The target is a JAB1/MPN/MOV34 metalloenzyme domain-containing protein from Cyanobacteriota.

Target sequence: MLYLTSPHLAMLRHHAAQTYPEECCGLLLGTLGGDRKQCHEILPTANAWVPPEEGDRTAALGLDPGYPGPTPNHRNPSRRDRFAIDPRDLLQAQRDGRHRKLVIIGIYHSHPDHPAQPSERDRVAAWPHYSYLILSVSQGNTVDYRSWSLNDRHQFQSEAVIVTPDQGHGL

Starting minibinder sequence: QSDLSPEEFFRRYNSAREVILELFEKGDDEPIYRAAVDILESVFNAEEIITFFNIFQEVVPLDKAYKLKQAYRRRQ

Co-folded model of the target and the binder:
């Protein structure tokens, strides 16, 4: 189960609204205890997705090129339906979290004008034990939010989201 | 136990990528993916492996990245 505070949800709604009609994304830092994922901090990140005409993310990061052969997507992708987390943001969050005894417990992103349901791309990219929190945004307003986690077959299952008052975060 | 700078992480990424792509040229069976997991675990801790896949899955065929991720998961 994913535990958020009301201020956390407000930050998520704000980031999604500011980024609409593009996908927003970011990290959830917190603690793990049994089936409980307690969010302590929302870390908004820039959507680092790069259009195909600008090369892939390795070129943008100055890394060696990818393996030849991915079939081009015939749709017209954009940040309206794609997101990427910059690996520098992941490395920094992992480092800062270790210093504060927090871990990355999940990733969030928005679906502008689409349901809060994960895509096949989201599933393939997903990690066990991470919460995948998706906000459905319609005309700049969050109209739904859902959390998803992988089962042992690498398939998404619905995860309960518990929203607590600000006064309810003891640790 | 040690925190990698982004520069050191990317240097290790490039080295691991080179070896893993050479392995993929040899075949697509379970021993190939287990050897690739051995390379990843020799260079990166568990959190860094997540960051490795954040890059690698965007730049190799999705089925190869997925099979490698599944081989890693089976080890855990």
């Amino acid at each position: 189960m994913l535990y958020l505070t009301s201020p956390h949800l407000a930050m998520l709604r704000h980031h999604a609204a500011q980024t609409y009609p593009e996908e927003c994304c970011g990290l959830l830092l917190g603690t793990l205890g049994g089936d409980r994922k307690q969010c302590h901090e929302i870390l908004p990140t820039a959507n680092a997705w790069v259009p195909p005409e600008e090369g892939d993310r390795t070129a943008a990061l100055g890394l060696d090129p990818g393996y030849p052969g991915p079939t081009p997507n015939h749709r017209n992708p954009s940040r309206r339906d794609r997101f990427a987390i910059d690996p520098r943001d992941l490395l920094q969050a992992q480092r800062d979290g270790r210093h504060r005894k927090l871990v990355i417990i999940g990733i969030y992103h928005s679906h502008p004008d689409h349901p809060a349901q994960p895509s096949e791309r989201d599933r393939v990219a997903a990690w066990p034990h991470y919460s995948y929190l998706i906000l459905s945004v319609s005309q700049g307003n969050t109209v739904d939010y859902r959390s998803w986690s992988l089962n042992d077959r690498h398939q998404f299952q619905s995860e309960a989201v518990i929203v607590t008052p600000d006064q309810g975060h003891g640790l | 136990q040690s925190d990698l700078s982004p520069e050191e992480f990317f240097r290790r990424y490039n080295s691991a990528r080179e070896v893993i792509l050479e392995l993929f040229e040899k075949g697509d069976d379970e021993p190939i993916y287990r050897a690739a997991v051995d390379i990843l675990e020799s260079v990166f801790n568990a959190e860094e492996i997540i960051t490795f896949f954040n890059i690698f899955q965007e730049v190799v065929p999705l089925d190869k990245a997925y099979k490698l991720k599944q081989a890693y998961r089976r080890r855990q």

All structures and changes in binding described here are computational predictions rather than experimental observations.

Under Ile32Ser, Gln57Ile and Glu58Gln, the binder substitutions of the first trial, the interface is predicted to become stronger. In helix 3, Gln57 rests against target Ala125, whereas isoleucine also covers Val124 and makes a backbone hydrogen bond to target Arg121. Gln58 gains a backbone hydrogen bond to target Arg57, while position 32 has no lasting contact in either form. A nonpolar side chain plausibly suits the valine and alanine surface, although its contribution is not isolated. This variant becomes the current lead.

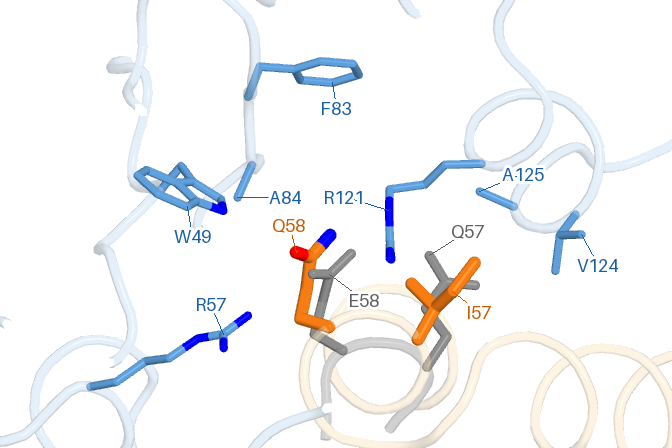
Glu58Gln and Gln57Ile near target Arg57, Arg121, Val124 and Ala125, with old side chains gray, new ones orange and target residues blue. Dashes in these pictures mark polar contacts in a single prediction; the description keeps to bonds found in a majority of the models.

The Pro6Ile, Thr51Val and Phe53Tyr variant is predicted to associate more readily than the current lead. Ile6, in helix 1, settles against target Arg88, which proline only grazes. In helix 3, Val51 gives up threonine's hydrogen bond to target Gln94 but stays on Pro87 and Leu91, and Tyr53 preserves the aromatic contact with target Trp127. Better nonpolar packing may outweigh the lost bond. All three substitutions are carried forward.

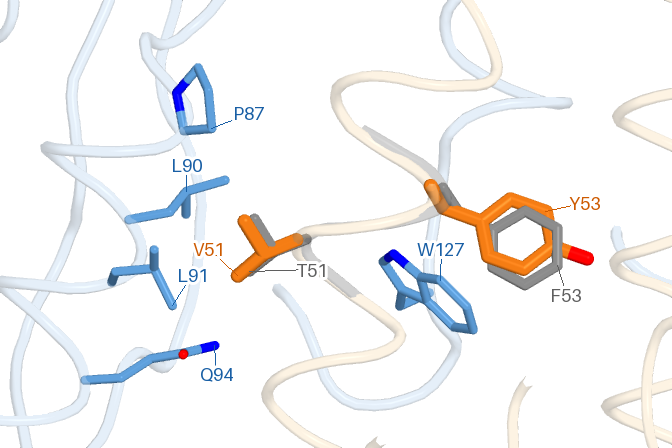
Thr51Val and Phe53Tyr with target Pro87, Leu90, Leu91, Gln94 and Trp127.

The modeled complex suggests that Asp3Gln, Gln58Lys and Lys69Tyr greatly loosen binding. In helix 4, Lys69 donates hydrogen bonds to the target backbone at Val124, Ala125 and Ala126. Tyrosine reaches target Trp127, Pro128 and His154 but does not reproduce these bonds. Gln3 forfeits the salt bridges to target Arg95 and Arg98, position 58 remains marginal, and the binder shifts. Loss of polar anchoring is a likely cause, and the current lead stands.

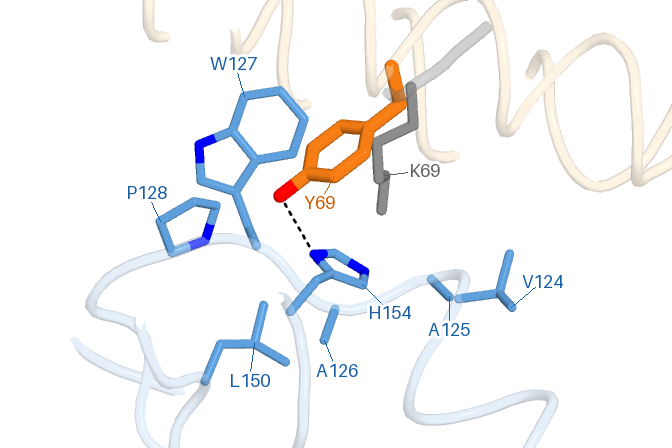
Lys69Tyr beside target residues Val124 to Pro128 and His154.

Under Ile55Leu and Gln70Asn, the interface is expected to weaken. Leu55, in helix 3, keeps target Pro87 but loses Leu63, and the shorter Asn70, in helix 4, no longer hydrogen bonds to target His154. Either loss could outweigh the contacts gained elsewhere, and neither substitution is kept.

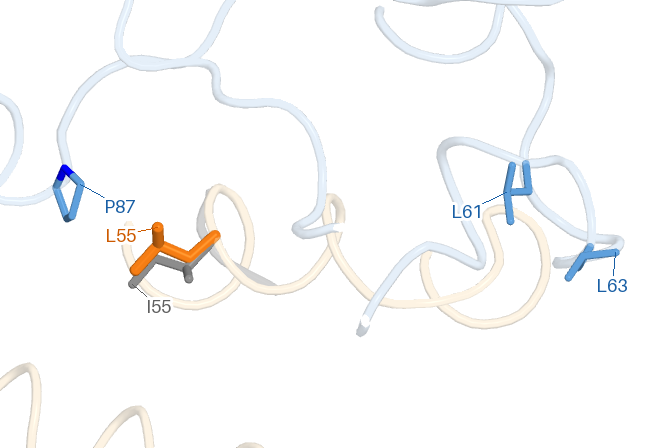
Ile55Leu with target Leu61, Leu63 and Pro87.

The Tyr66Glu and Arg73Leu variant is computed to associate more readily than the current lead. Both positions lie in helix 4. Glu66 leaves target His154, retains Val124 and forms a salt bridge with Arg123, despite the target's nearby Glu120. Leu73 trades a hydrogen bond to target His154 for packing against Trp127 as well as Pro128. The pair appears to match charge to one patch and hydrophobicity to the next, and both enter the current lead.

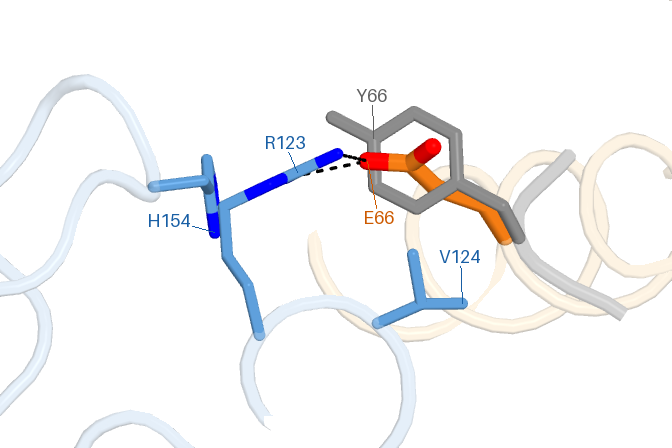
Tyr66Glu with target Arg123, Val124 and His154.

Modeling suggests that Ser2Thr, Asp3Glu and Lys69Gly loosen binding. In the binder's N-terminal loop, Thr2 makes no stable contact and Glu3 preserves the salt bridges to target Arg95 and Arg98. Gly69, however, loses lysine's hydrogen bonds to the target backbone and its packing against Trp127. Because glycine also tends to destabilize helices, it is the most probable cause. The variant is set aside.

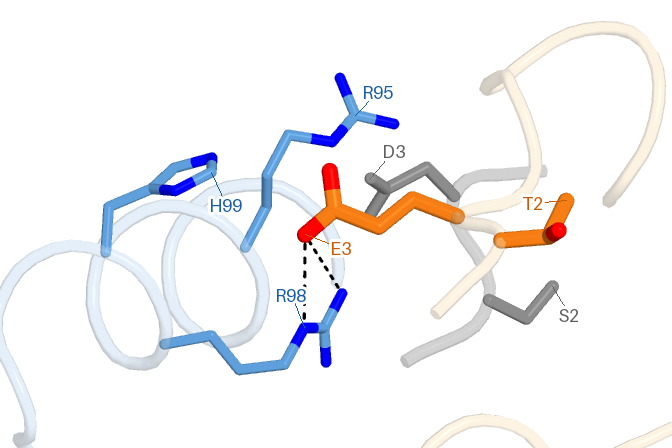
Asp3Glu and Ser2Thr near target Arg95, Arg98 and His99.

Under Ile6Arg and Glu66Lys, the predicted interface becomes weaker. Arg6 still lies against target Arg88, but now brings a like charge to it. Lys66 keeps target Val124 while replacing the salt bridge to Arg123 with another pairing of positive charges. Repulsion at either site could explain the result, and the current lead is retained.

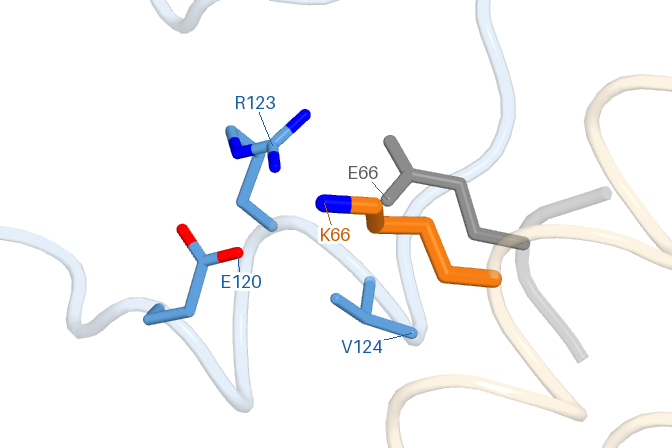
Glu66Lys with target Glu120, Arg123 and Val124.

The Asp3Thr, Phe9Lys and Val59Glu variant is expected to associate less readily than the current lead. Thr3 loses the salt bridges to target Arg95 and Arg98, and Lys9, in helix 1, puts a charged residue in place of an aromatic ring on target Leu91. The binder shifts, and the formerly peripheral position 59 gains a backbone hydrogen bond to target Thr58. This apparently fails to compensate, and the substitutions are dropped.

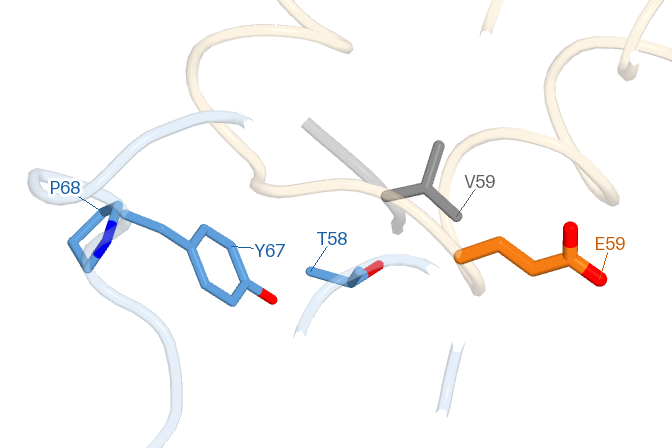
Val59Glu near target Thr58, Tyr67 and Pro68.

The modeled complex suggests that Gln1Asn, Asn14Asp and Arg17Lys leave binding essentially unchanged. Position 1 stays free of the target. In helix 1, Asn14's packing and Arg17's salt bridge with target Asp64 both disappear, while binder Leu21 and Glu25 pick up target Arg57. Either the lost contacts matter little or the new ones offset them. The current lead remains.

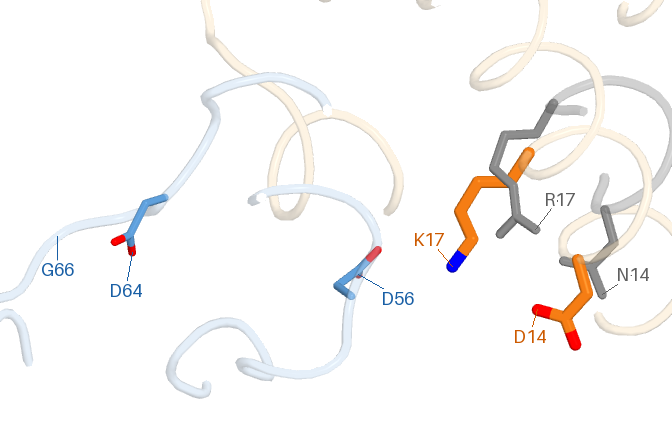
Arg17Lys and Asn14Asp near target Asp56, Asp64 and Gly66.

Under Phe9His, Glu47Leu and Leu62Tyr, the interface is predicted to become much weaker. Leu47, in helix 3, still touches target Gln94 but loses the backbone hydrogen bond to it and the salt bridge to Arg98. His9 offers target Leu91 a more polar ring, and Tyr62, in helix 4, extends from target Val124 to Arg121. The binder moves, and its Ile57 leaves target Val124. Lost charge pairing and added bulk may both contribute, and nothing is carried forward.

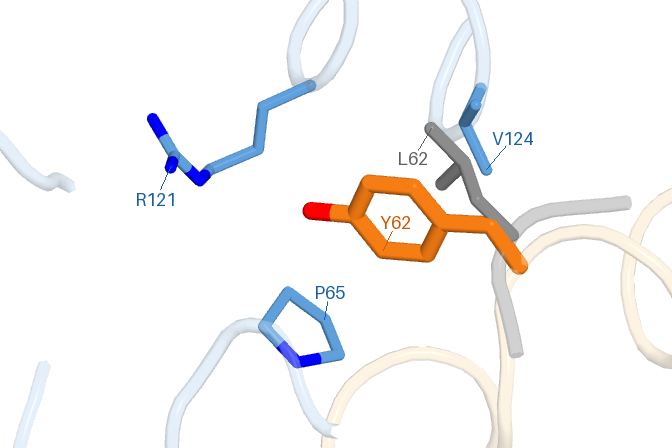
Leu62Tyr with target Pro65, Arg121 and Val124.

The Asp3Leu, Tyr53Asn and Gln58Leu variant is computed to associate far less readily than the current lead. It cannot be placed reliably on the target, so its new contacts are unknown. In the current lead, Asp3 pairs with target Arg95 and Arg98, Tyr53 covers target Ala125 and Trp127 and bonds to the Val124 backbone, and Gln58 is peripheral. Removing the acid and the ring together plausibly undermines separate parts of the interface. The variant is discarded.

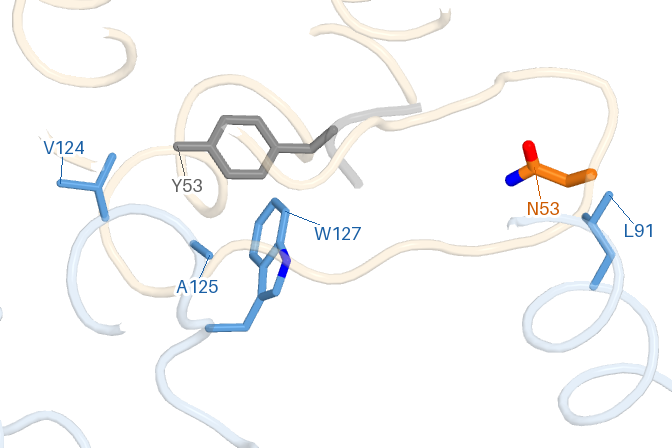
Tyr53Asn, overlaid on the current lead's pose, with target Leu91, Val124, Ala125 and Trp127.

Modeling indicates that Glu48Tyr, Val51Leu and Gln58Trp loosen binding. All three enlarge side chains in helix 3. From previously marginal positions, Tyr48 reaches target Leu91 and Trp58 reaches target Trp49, Arg82 and Arg121. Leu51 keeps valine's partners, but binder Phe9 loses target Leu91. Crowding is possible, though the contacts do not clearly explain this trial. The current lead is unchanged.

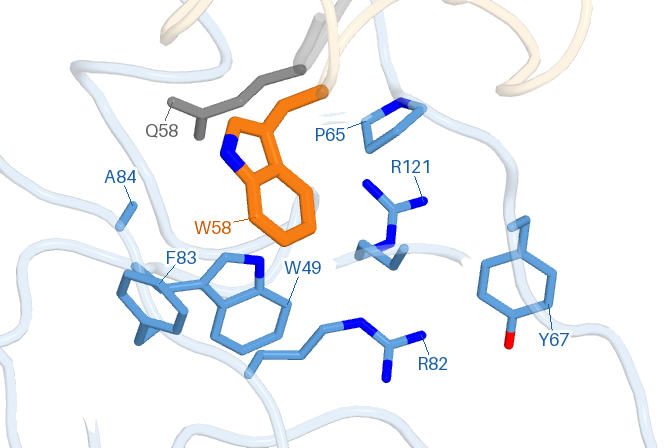
Gln58Trp among target Trp49, Tyr67, Arg82 and Arg121.

Under Glu47Gln, Glu48Lys and Asn54Lys, the computed interface weakens. Gln47 loses the salt bridge to target Arg98, while Lys48 gains contact with target Leu91 and Gln94. Lys54 stays against target Leu90 but lacks asparagine's hydrogen bond to the Ile85 backbone, and the binder shifts. That loss, or a more positive helix 3 facing an arginine-rich surface, may be responsible. None of the substitutions is adopted.

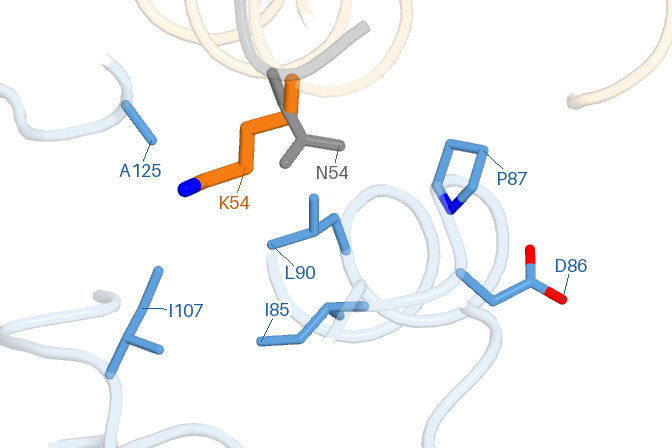
Asn54Lys with target Ile85, Asp86, Pro87 and Leu90.

The Phe9Tyr, Val51Phe and Leu62Glu variant is predicted to associate much less readily than the current lead. Tyr9 remains on target Leu91. Phe51 leaves target Pro87 and extends to Gln94 and Ile104, while binder Glu47 loses its salt bridge to target Arg98. Glu62 largely withdraws from target Val124. Excess bulk at position 51 and lost nonpolar contact at position 62 are both credible causes, and the current lead stands.

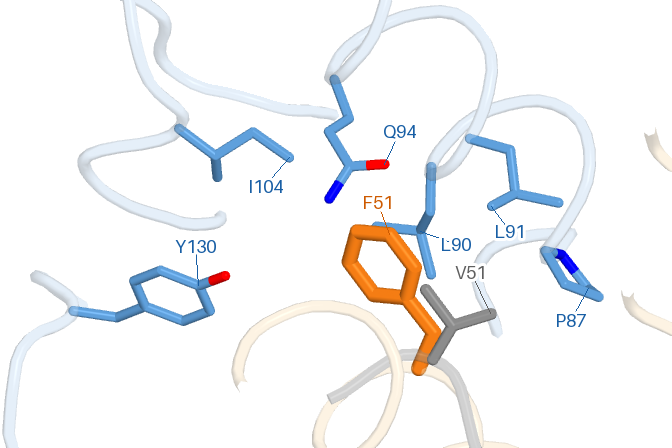
Val51Phe among target Pro87, Leu90, Leu91, Gln94 and Ile104.

The modeled complex suggests that Ser2Lys and Leu4Ile do not appreciably change binding. Ser2 only brushes target Arg98, and lysine finds no lasting partner. Position 4 hydrogen bonds to target Arg95 through its backbone, which presumably explains why either side chain serves. Neither substitution is retained.

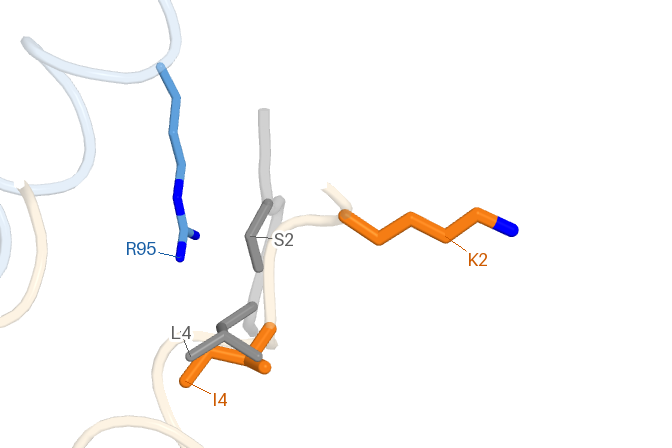
Leu4Ile and Ser2Lys near target Arg95.

Under Arg17Pro, Ile50Tyr and Asn54Val, the interface is expected to become weaker. Pro17 exchanges the salt bridge to target Asp64 for contact with Tyr67, and may distort helix 1. Tyr50 adds target Leu90 to its contacts with Trp127 and Tyr130, but binder Leu73 loses target Trp127. Val54, like lysine before it, keeps target Leu90 without bonding to the Ile85 backbone. This recurrence suggests a role for asparagine without isolating it. The variant is not kept.

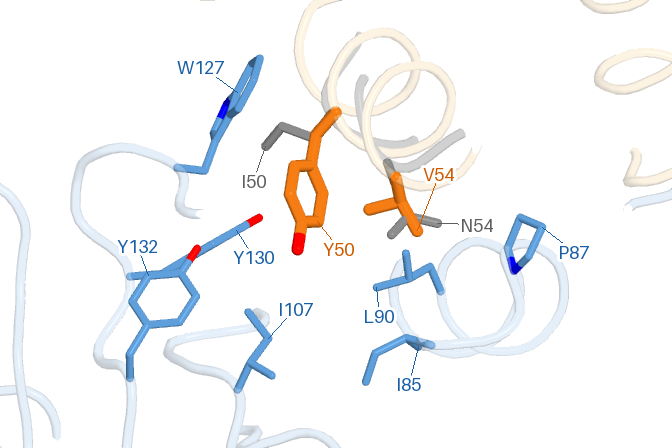
Ile50Tyr and Asn54Val with target Ile85, Leu90, Trp127 and Tyr130.

The Arg17Tyr, Glu47Gln and Ile50Val variant is predicted to associate about as readily as the current lead. Tyr17 replaces the salt bridge to target Asp64 with packing and a hydrogen bond at Tyr67. Gln47 retains target Gln94 and holds Arg98 through a hydrogen bond instead of a salt bridge, while Val50 keeps target Trp127 but loses Tyr130. A charge at position 47 therefore seems dispensable in this setting. The current lead is not replaced.

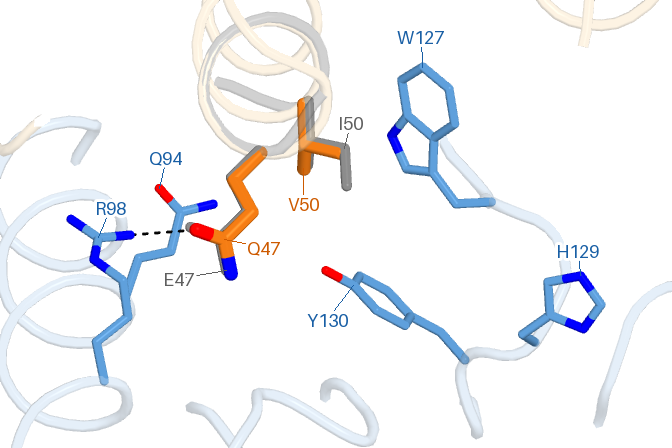
Glu47Gln and Ile50Val with target Gln94, Arg98, Trp127 and Tyr130.

The best design overall carries Pro6Ile, Ile32Ser, Thr51Val, Phe53Tyr, Gln57Ile, Glu58Gln, Tyr66Glu and Arg73Leu. Its interface is modeled with confidence, and it is predicted to bind far better than the starting design.

Final sequence: QSDLSIEEFFRRYNSAREVILELFEKGDDEPSYRAAVDILESVFNAEEIIVFYNIFIQVVPLDKAEKLKQAYLRRQ

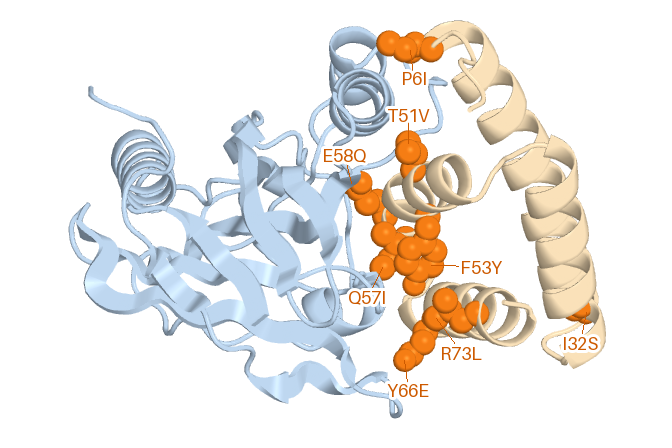
The final complex, with the target pale blue, the binder pale orange and side chains that differ from the start shown as orange spheres.

Because every trial combines substitutions, preferences at single positions remain inferences. The predictions favor a binder whose helices 3 and 4 cover two largely nonpolar patches. Target Pro87, Leu90 and Leu91 suit a compact Val51, supported by binder Ile55 and, from helix 1, Phe9. The target stretch from Val124 to Pro128 suits an aromatic residue at binder position 53 and aliphatic residues at positions 50, 57, 62 and 73.

Around these patches, the favored designs place an acid at position 3 for target Arg95 and Arg98, another at position 66 for target Arg123, and glutamate or glutamine at position 47 for target Gln94 and Arg98. They keep Asn54 and Lys69 to hydrogen bond with the target backbone, and Gln70 to reach target His154. Binder positions 1, 2, 4, 14 and 17 appear more tolerant, with the possible exception of proline at 17. The predictions disfavor positive charge at positions 6 and 66, larger side chains at position 51, and the exchange of specific polar bonds for bulk, even when the new residue touches more of the target.